# Nanobody design against a Sphingobacterium XRE family transcriptional regulator

Target sequence: MNEKHDKKTDINLKKLEDALKNIKARFQSNEIKHMKEIATPSFYVNGLYKAMSMGYNTFITRFEHPEELTLKDILKLADISNTDADLIFKIAIENAKKEHEKYDISHLTEK

Starting nanobody, numbered sequentially rather than by an antibody scheme: QVQLVESGGGLVQPGRSLRLSCAASGYTFGFGFMAWYRQAPGKQRELVASIISDGIIYYADSVKGRFTISRDNGKNTVYLQMNSLKPEDTAVYYCNVRFSEYWGQGTQVTVSS

This is the structural model for those sequences.
């Protein structure tokens, strides 16, 4: 299988395609338990953060701390990997809930 | 239901140009990973060009410098501009959402004297 890449953008198309296929498969099989797993060398981080239209640091930070992912970020990941967005949302929400400390609003509802 | 419709094919002489279009209904391309493939008689379908996200673009070596892929999300359409056409470019051209079942029916391009 021929390697395809554009030297101008310094992205290896085959590695990116393989990473996106792997992402889809792992969400479909429920193997991804935390969004940070996407931000690892197993998934060709250099190609992925560019495909997500993010800087490297933003990409790492948002996937390590999924409560910082926007809805558009999740939809973009779903689009580029052709993955059911609901599968991705489920994981991101589960991650965010586990990290979340309950916000005490008793001062807002007293009266 | 999703439908992809290719158009713009035809019979042209070597050295001429054609512009292919792929319009979608029931699906919004958005940031999707779109590709043009082609299949000549007796050959396997091969990737010609692809575009992902905000314009990460790849071309097969055989078409680099001659073909240009683009998209217009306002029209929900992906294009393939084919310049300096050669007889070897003769094939049915297909539009595809990468990693999905969504394919068009194809459009014939014939480059011949």
């Amino acid at each position: 299988m021929n390697e395809k890449h554009d030297k101008k953008t310094d992205i290896n198309l085959k590695k990116l395609e393989d990473a996106l296929k792997n992402i889809k498969a792992r969400f479909q099989s429920n193997e991804i338990k935390h969004m940070k797993e996407i931000a690892t060398p197993s998934f060709y981080v250099n190609g992925l953060y560019k495909a997500m239209s993010m800087g490297y640091n933003t990409f790492i930070t948002r996937f390590e701390h999924p409560e910082e992912l926007t809805l558009k970020d999740i939809l973009k990941l779903a689009d580029i990997s052709n993955t059911d967005a609901d599968l991705i949302f489920k994981i991101a929400i589960e991650n965010a809930k586990k990290e979340h400390e309950k916000y005490d609003i008793s001062h807002l509802t007293e009266k | 239901q999703v439908q992809l419709v290719e158009s713009g094919g035809g019979l042209v002489q070597p050295g001429r140009s054609l512009r292919l279009s792929c319009a979608a209904s029931g699906y919004t391309f958005g940031f999707g990973f779109m590709a043009w493939y082609r299949q000549a008689p007796g050959k396997q379908r091969e990737l010609v060009a692809s575009i992902i996200s905000d314009g990460i673009i790849y071309y097969a070596d055989s078409v680099k410098g001659r073909f240009t892929i683009s998209r217009d999300n306002g029209k929900n359409t992906v294009y393939l501009q084919m310049n300096s056409l050669k007889p070897e470019d003769t094939a049915v051209y297909y539009c595809n959402v990468r990693f999905s079942e969504y394919w068009g029916q194809g459009t014939q391009v014939t480059v011949s004297s």

Every structure here is a computed model of target and binder, and every binding outcome is a prediction, not a measurement.

## CDR2 and CDR3

Step 1. What do the binder replacements S50M and I52M in CDR2, with R98W in CDR3, do to the starting design?

Prediction: They destabilize the complex, so the start remains the reference, the best design so far. Neither version settles reliably on the target, leaving no contacts to explain the difference.

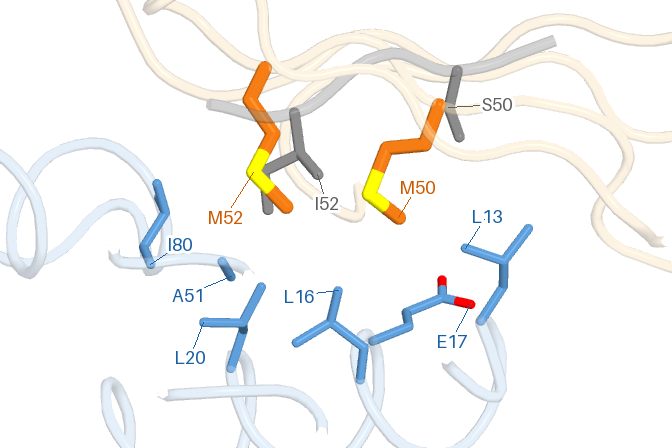
I52M and S50M near target L13, L16, L20 and I80, with old side chains gray, new ones orange and target residues blue. Each close-up shows one of several predicted models, with close polar atoms joined by dashes; a bond that most other predictions lack is treated as absent in the text.

Step 2. What about S53D and I56F in CDR2, with R98G?

Prediction: This set also destabilizes the complex and is dropped. The binder's placement stays uncertain, so the cause is unclear.

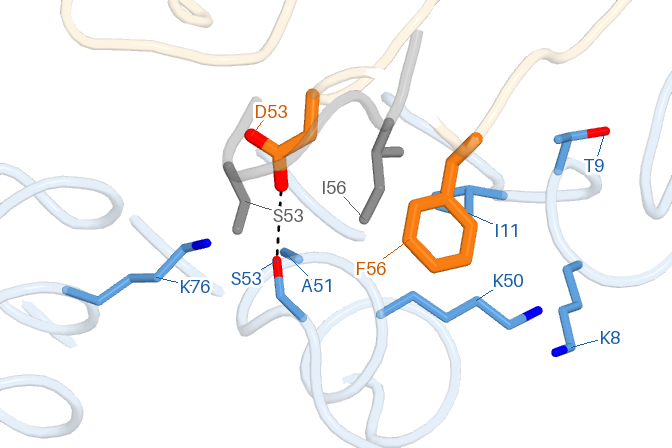
I56F and S53D near target I11, A51, S53 and K76.

## CDR1 and its surroundings

Step 3. What does a single added methyl group, G32A in CDR1, do?

Prediction: It greatly stabilizes the complex and becomes the reference. The binder now has a well-defined position, with A32 just brushing target D79. So light a contact hardly explains the gain. Alanine allows fewer backbone conformations than glycine, so it may help the loop hold a suitable shape.

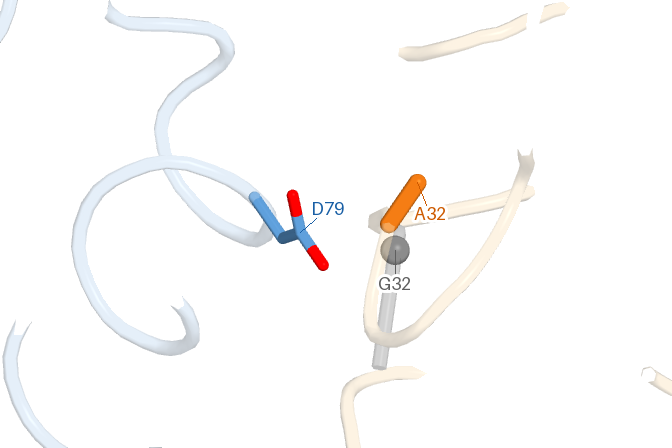
G32A beside target D79.

Step 4. How does the design respond to F31W in CDR1, Y59E in CDR2 and R98K in CDR3?

Prediction: The complex is stabilized, and all three carry forward. W31 keeps phenylalanine's contacts with target K76 and D79, including the backbone hydrogen bond to D79, but loses target K72. Y59 had no lasting partner, whereas E59 forms a salt bridge with target K7. K98 preserves arginine's salt bridge with target E17, and binder F99 gains contact with target N82. The new charge pair may help, but the credit cannot be divided.

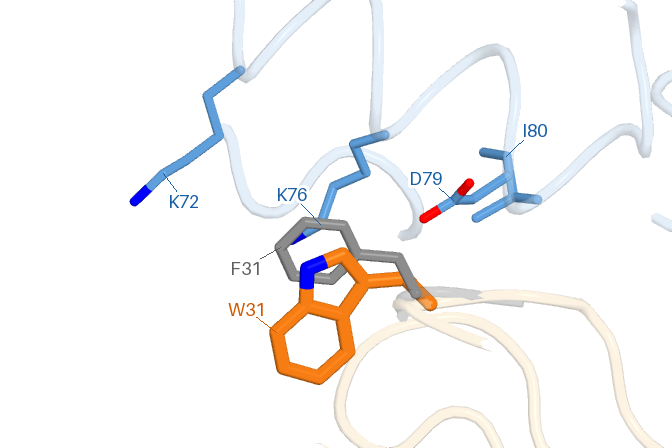
F31W with target K72, K76, D79 and I80.

Step 5. What follows from F29K and G30K in CDR1, together with the reversal E59Y?

Prediction: They destabilize the complex and are discarded. Both CDR1 positions had only grazed target D79; now K29 rests against it and K30 makes a backbone hydrogen bond to it. However, Y59 gives up the salt bridge with target K7. Binder K98 trades its bridge with target E17 for contact with N82, while binder F33 and I52 lose target E17 and L16, respectively. These losses plausibly outweigh the gains.

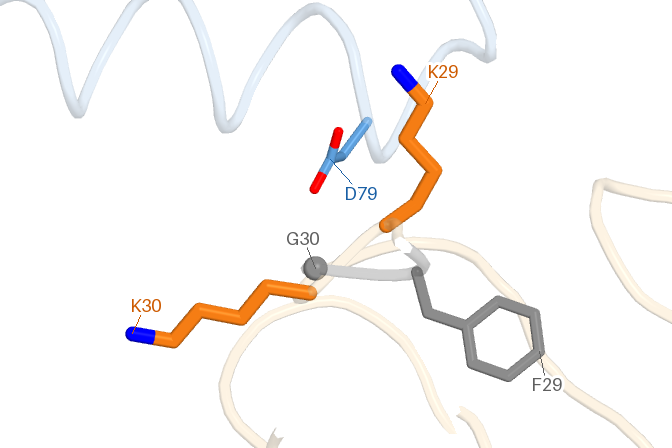
F29K and G30K beside target D79.

Step 6. And if F29K comes with A32T and the CDR2 replacement S53F?

Prediction: The complex is strongly destabilized, and the reference stands. Binder S53 had nestled against target A51 and hydrogen-bonded to its backbone, while A32 lightly met target D79 and I80. The variant has no dependable placement. Phenylalanine cannot supply serine's hydrogen bond, and branched threonine may crowd position 32, though neither effect is isolated.

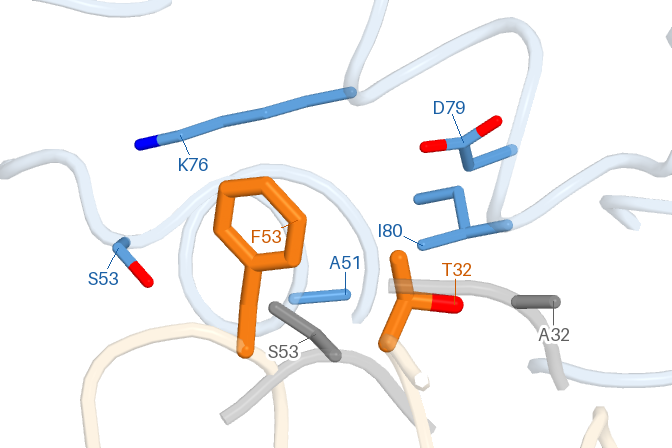
S53F and A32T near target A51, K76, D79 and I80.

Step 7. What is the effect of M34K alone, at the end of CDR1?

Prediction: It destabilizes the complex and is not kept. Neither side chain touches the target consistently, yet binder F33, I52 and K98 change contacts just as in step 5, including the loss of the salt bridge with target E17. This position usually points into a nanobody's core, where a charge could disturb the loops indirectly.

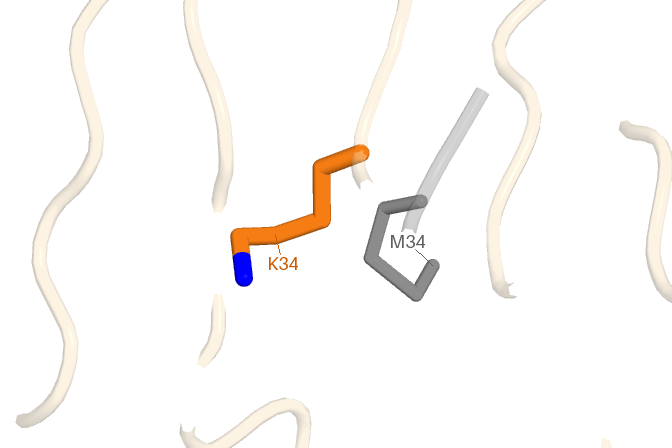
M34K, with no target residue close enough to draw.

## Around the target helix bearing L13, E17 and L20

Step 8. How does an aromatic ring at the base of CDR2, S50F, fare?

Prediction: The complex is destabilized, so S50 stays. Serine had no regular target contact, while F50 presses on target L13. The binder shifts: its F33 and L47 also reach L13, and its S53 hydrogen-bonds to the target's S53. Meanwhile binder F33, I52 and I56 lose target E17, L16 and I11, respectively. The ring seems to win its contact by displacing the rest of the interface.

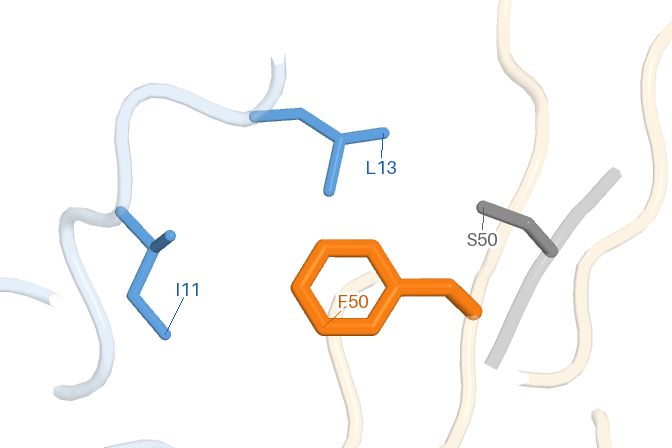
S50F near target I11 and L13.

Step 9. What happens with W31F, Y58S in CDR2 and F99L in CDR3?

Prediction: Together they strongly destabilize the complex and are set aside. F31 retains tryptophan's contacts. Y58 had leaned on target K4 and L13, but S58 only skims T9, I11 and L13. L99 keeps target E17 and K21 while losing L20, S81, N82 and the backbone hydrogen bonds to K24 and N82. The binder shifts, and its I52 leaves target L16. Shrinking three aromatic side chains at once may remove too much support.

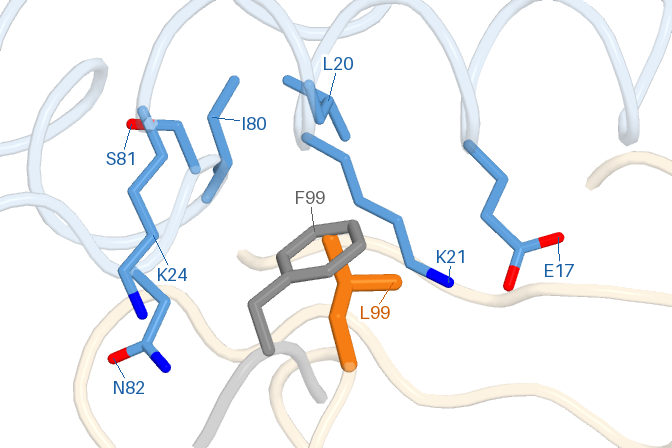
F99L with target E17, L20, K21, K24, S81 and N82.

Step 10. What if Y58S instead accompanies F29L and F33W in CDR1?

Prediction: This combination stabilizes the complex and becomes the reference. W33 keeps phenylalanine's contacts with target E17 and L20 and adds L16, which binder I52 releases. L29, like F29, only grazes target D79. S58 gives up target K4 and barely reaches L13. The broader tryptophan ring suits this leucine-rich helix face and is a plausible source of the gain, though it is not tested alone.

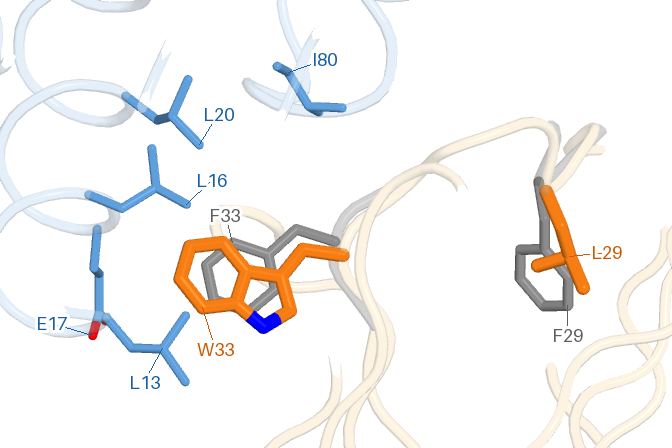
F33W and F29L, with target L13, L16, E17, L20 and I80.

Step 11. How does S50F behave in this reference?

Prediction: It destabilizes the complex sharply and is rejected. S50 had no steady partner, but with F50 the whole binder lacks a reliable position. There may be too little room for another ring near binder W33.

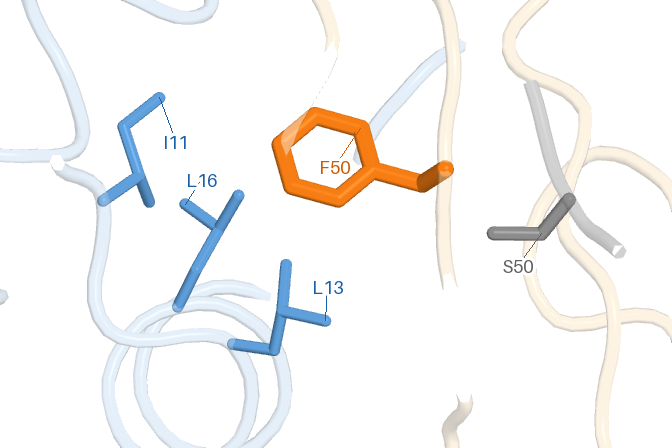
S50F near target I11, L13 and L16.

## The CDR3 contact and the other loops

Step 12. What does F99L do on its own?

Prediction: It stabilizes the complex and joins the reference. L99 keeps phenylalanine's contacts with target L20, K21 and S81 and the backbone hydrogen bond to K24. It lets go of target E17 and N82, and binder Y27 loses a hydrogen bond to N82. These losses do not explain the gain, though leucine may fit more comfortably. The contrast with step 9 suggests that its effect depends on the rest of the binder.

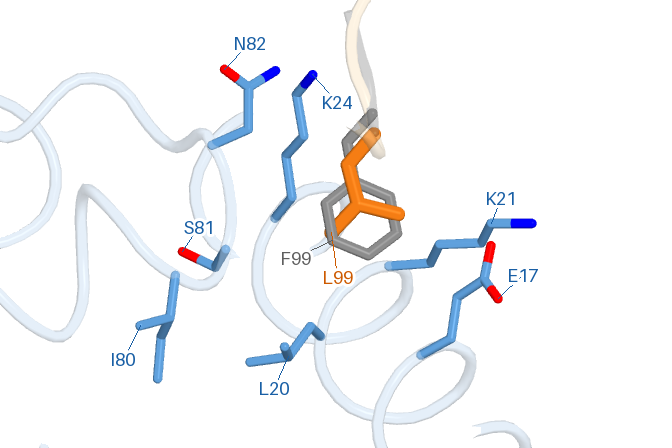
F99L with target L20, K21, K24, S81 and N82.

Step 13. What comes of G30F in CDR1, D54Q in CDR2 and L99Q?

Prediction: A large destabilization follows, and none is kept. F30 skims target D79 as glycine did. Neutral Q54 loses aspartate's salt bridge with target K76 and hydrogen bond to target S53. Q99 adds hydrogen bonds involving target E17 and N82 but leaves L20, and binder W33 loses target L13. The added polar contacts apparently cannot offset a lost charge pair and lost hydrophobic packing.

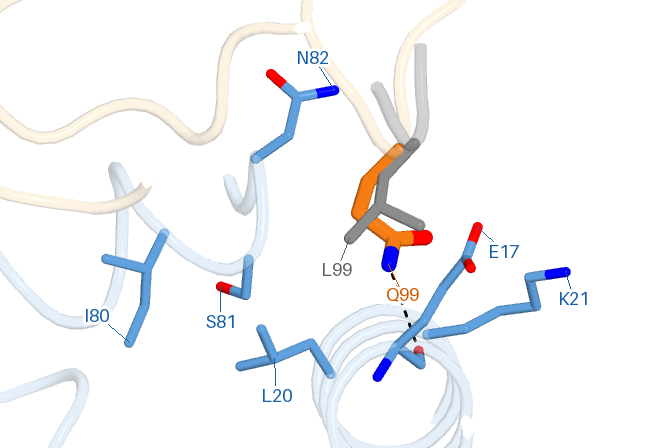
L99Q with target E17, L20, K21, S81 and N82.

Step 14. How do the conservative replacements W31F, A32S and D54E fare?

Prediction: They destabilize the complex, leaving the reference unchanged. In the reference, W31 lies across target K72, L75, K76 and D79, whereas F31 merely brushes D79, without the backbone hydrogen bond. S32 touches D79 as lightly as alanine did. The longer E54 keeps the salt bridge with target K76 but loses target S53.

The binder shifts, bringing its framework Y37 to target E17 and L47 to L13. Its W33 loses both those partners, and its I52 loses target I80. Side-chain size and reach seem to matter even when the chemistry is similar.

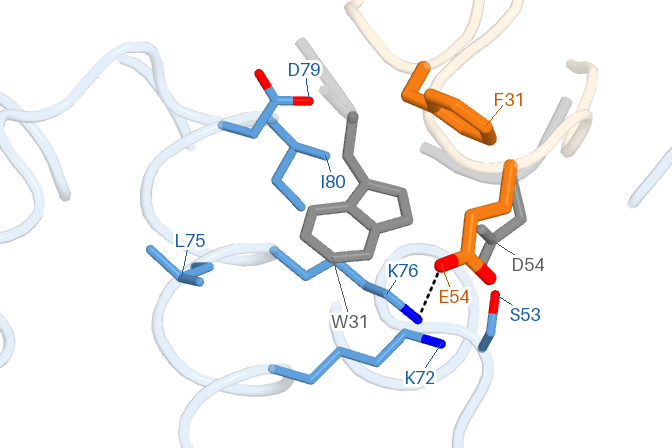
W31F and D54E with target S53, K72, L75, K76 and D79.

Step 15. What does S50F do with L99 present?

Prediction: The complex is greatly destabilized, and serine remains. Unlike S50, F50 contacts target M1, D6 and L13. Binder Y27 regains its hydrogen bond to target N82, and binder I56 reaches target T9. But binder W33 loses target L13, and L99 loses its backbone hydrogen bond to target K24. Again, bulk here appears to unsettle other contacts.

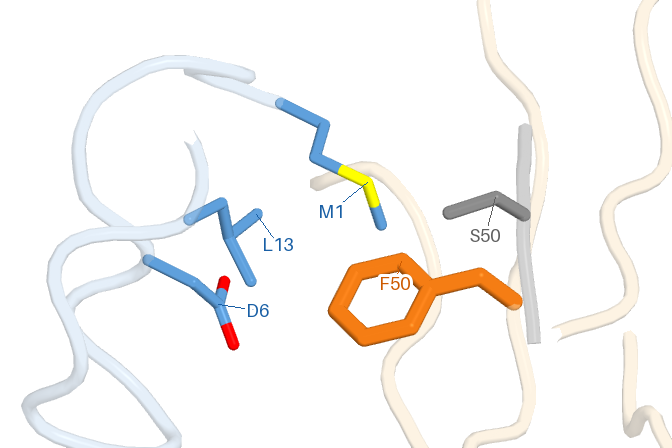
S50F with target M1, D6 and L13.

Step 16. What results from S53D, I56T and L99V?

Prediction: They strongly destabilize the complex and are dropped. In the reference, binder S53 hydrogen-bonds to the backbone of target A51, I56 rests on target I11, and L99 covers target L20, K21 and S81. The variant cannot be placed with confidence. Aspartate is ill-suited to donating a hydrogen bond, threonine is less hydrophobic and valine is shorter, so any of them could contribute.

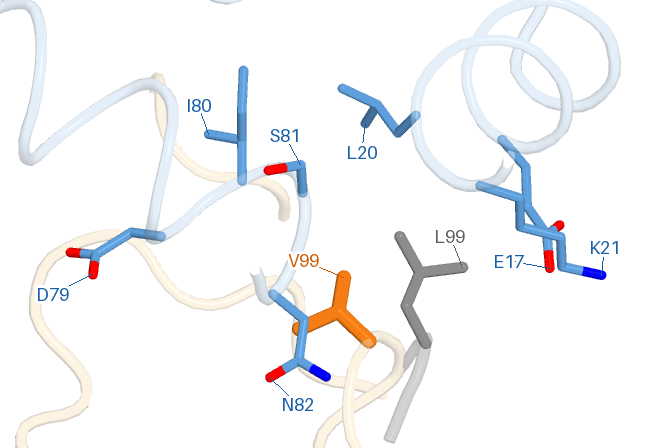
L99V laid onto the reference's pose, near target L20, K21, I80 and S81.

## What this target wants from a binder

The best design comes from step 12 and carries F29L, F31W, G32A, F33W, Y58S, Y59E, R98K and F99L. Its interface is confidently modeled, and it is predicted to form a far more stable complex than the start.

Final sequence: QVQLVESGGGLVQPGRSLRLSCAASGYTLGWAWMAWYRQAPGKQRELVASIISDGIISEADSVKGRFTISRDNGKNTVYLQMNSLKPEDTAVYYCNVKLSEYWGQGTQVTVSS

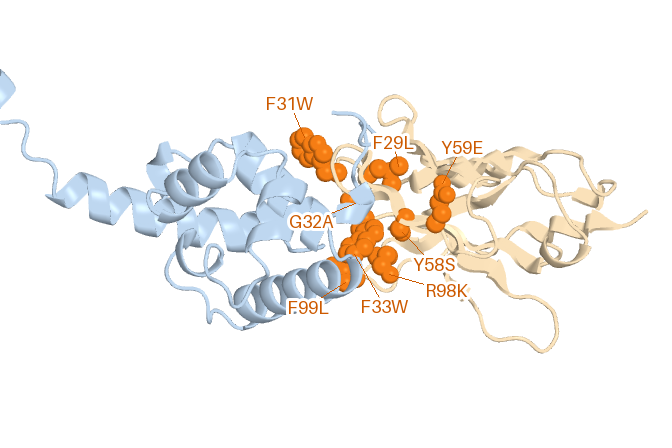
The whole final complex, with the target pale blue, the binder pale orange and side chains that differ from the start as orange spheres.

The predictions favor broad aromatic side chains on either side of binder A32: W31 against target K72, L75, K76 and D79, and W33 against target L13, L16, E17 and L20. Aliphatic side chains complete the packing, with binder I52 on target I80, I56 on target I11, and L99 on target L20, K21 and S81.

The favored polar partners are a small hydrogen-bond donor at binder 53 for the backbone of target A51, aspartate at binder 54 for target K76 and S53, and a positive charge at binder 98 for target E17. Alanine at binder 32 and leucine at 99 have the clearest support, since each is predicted to stabilize the complex as a single replacement.

The predictions argue against glycine at binder 32, lysine at 34 and phenylalanine at 50. With less certainty, because the replacements come in groups, they also disfavor shrinking W31, putting bulk or charge at 53, neutralizing D54, and making 56 or 99 polar.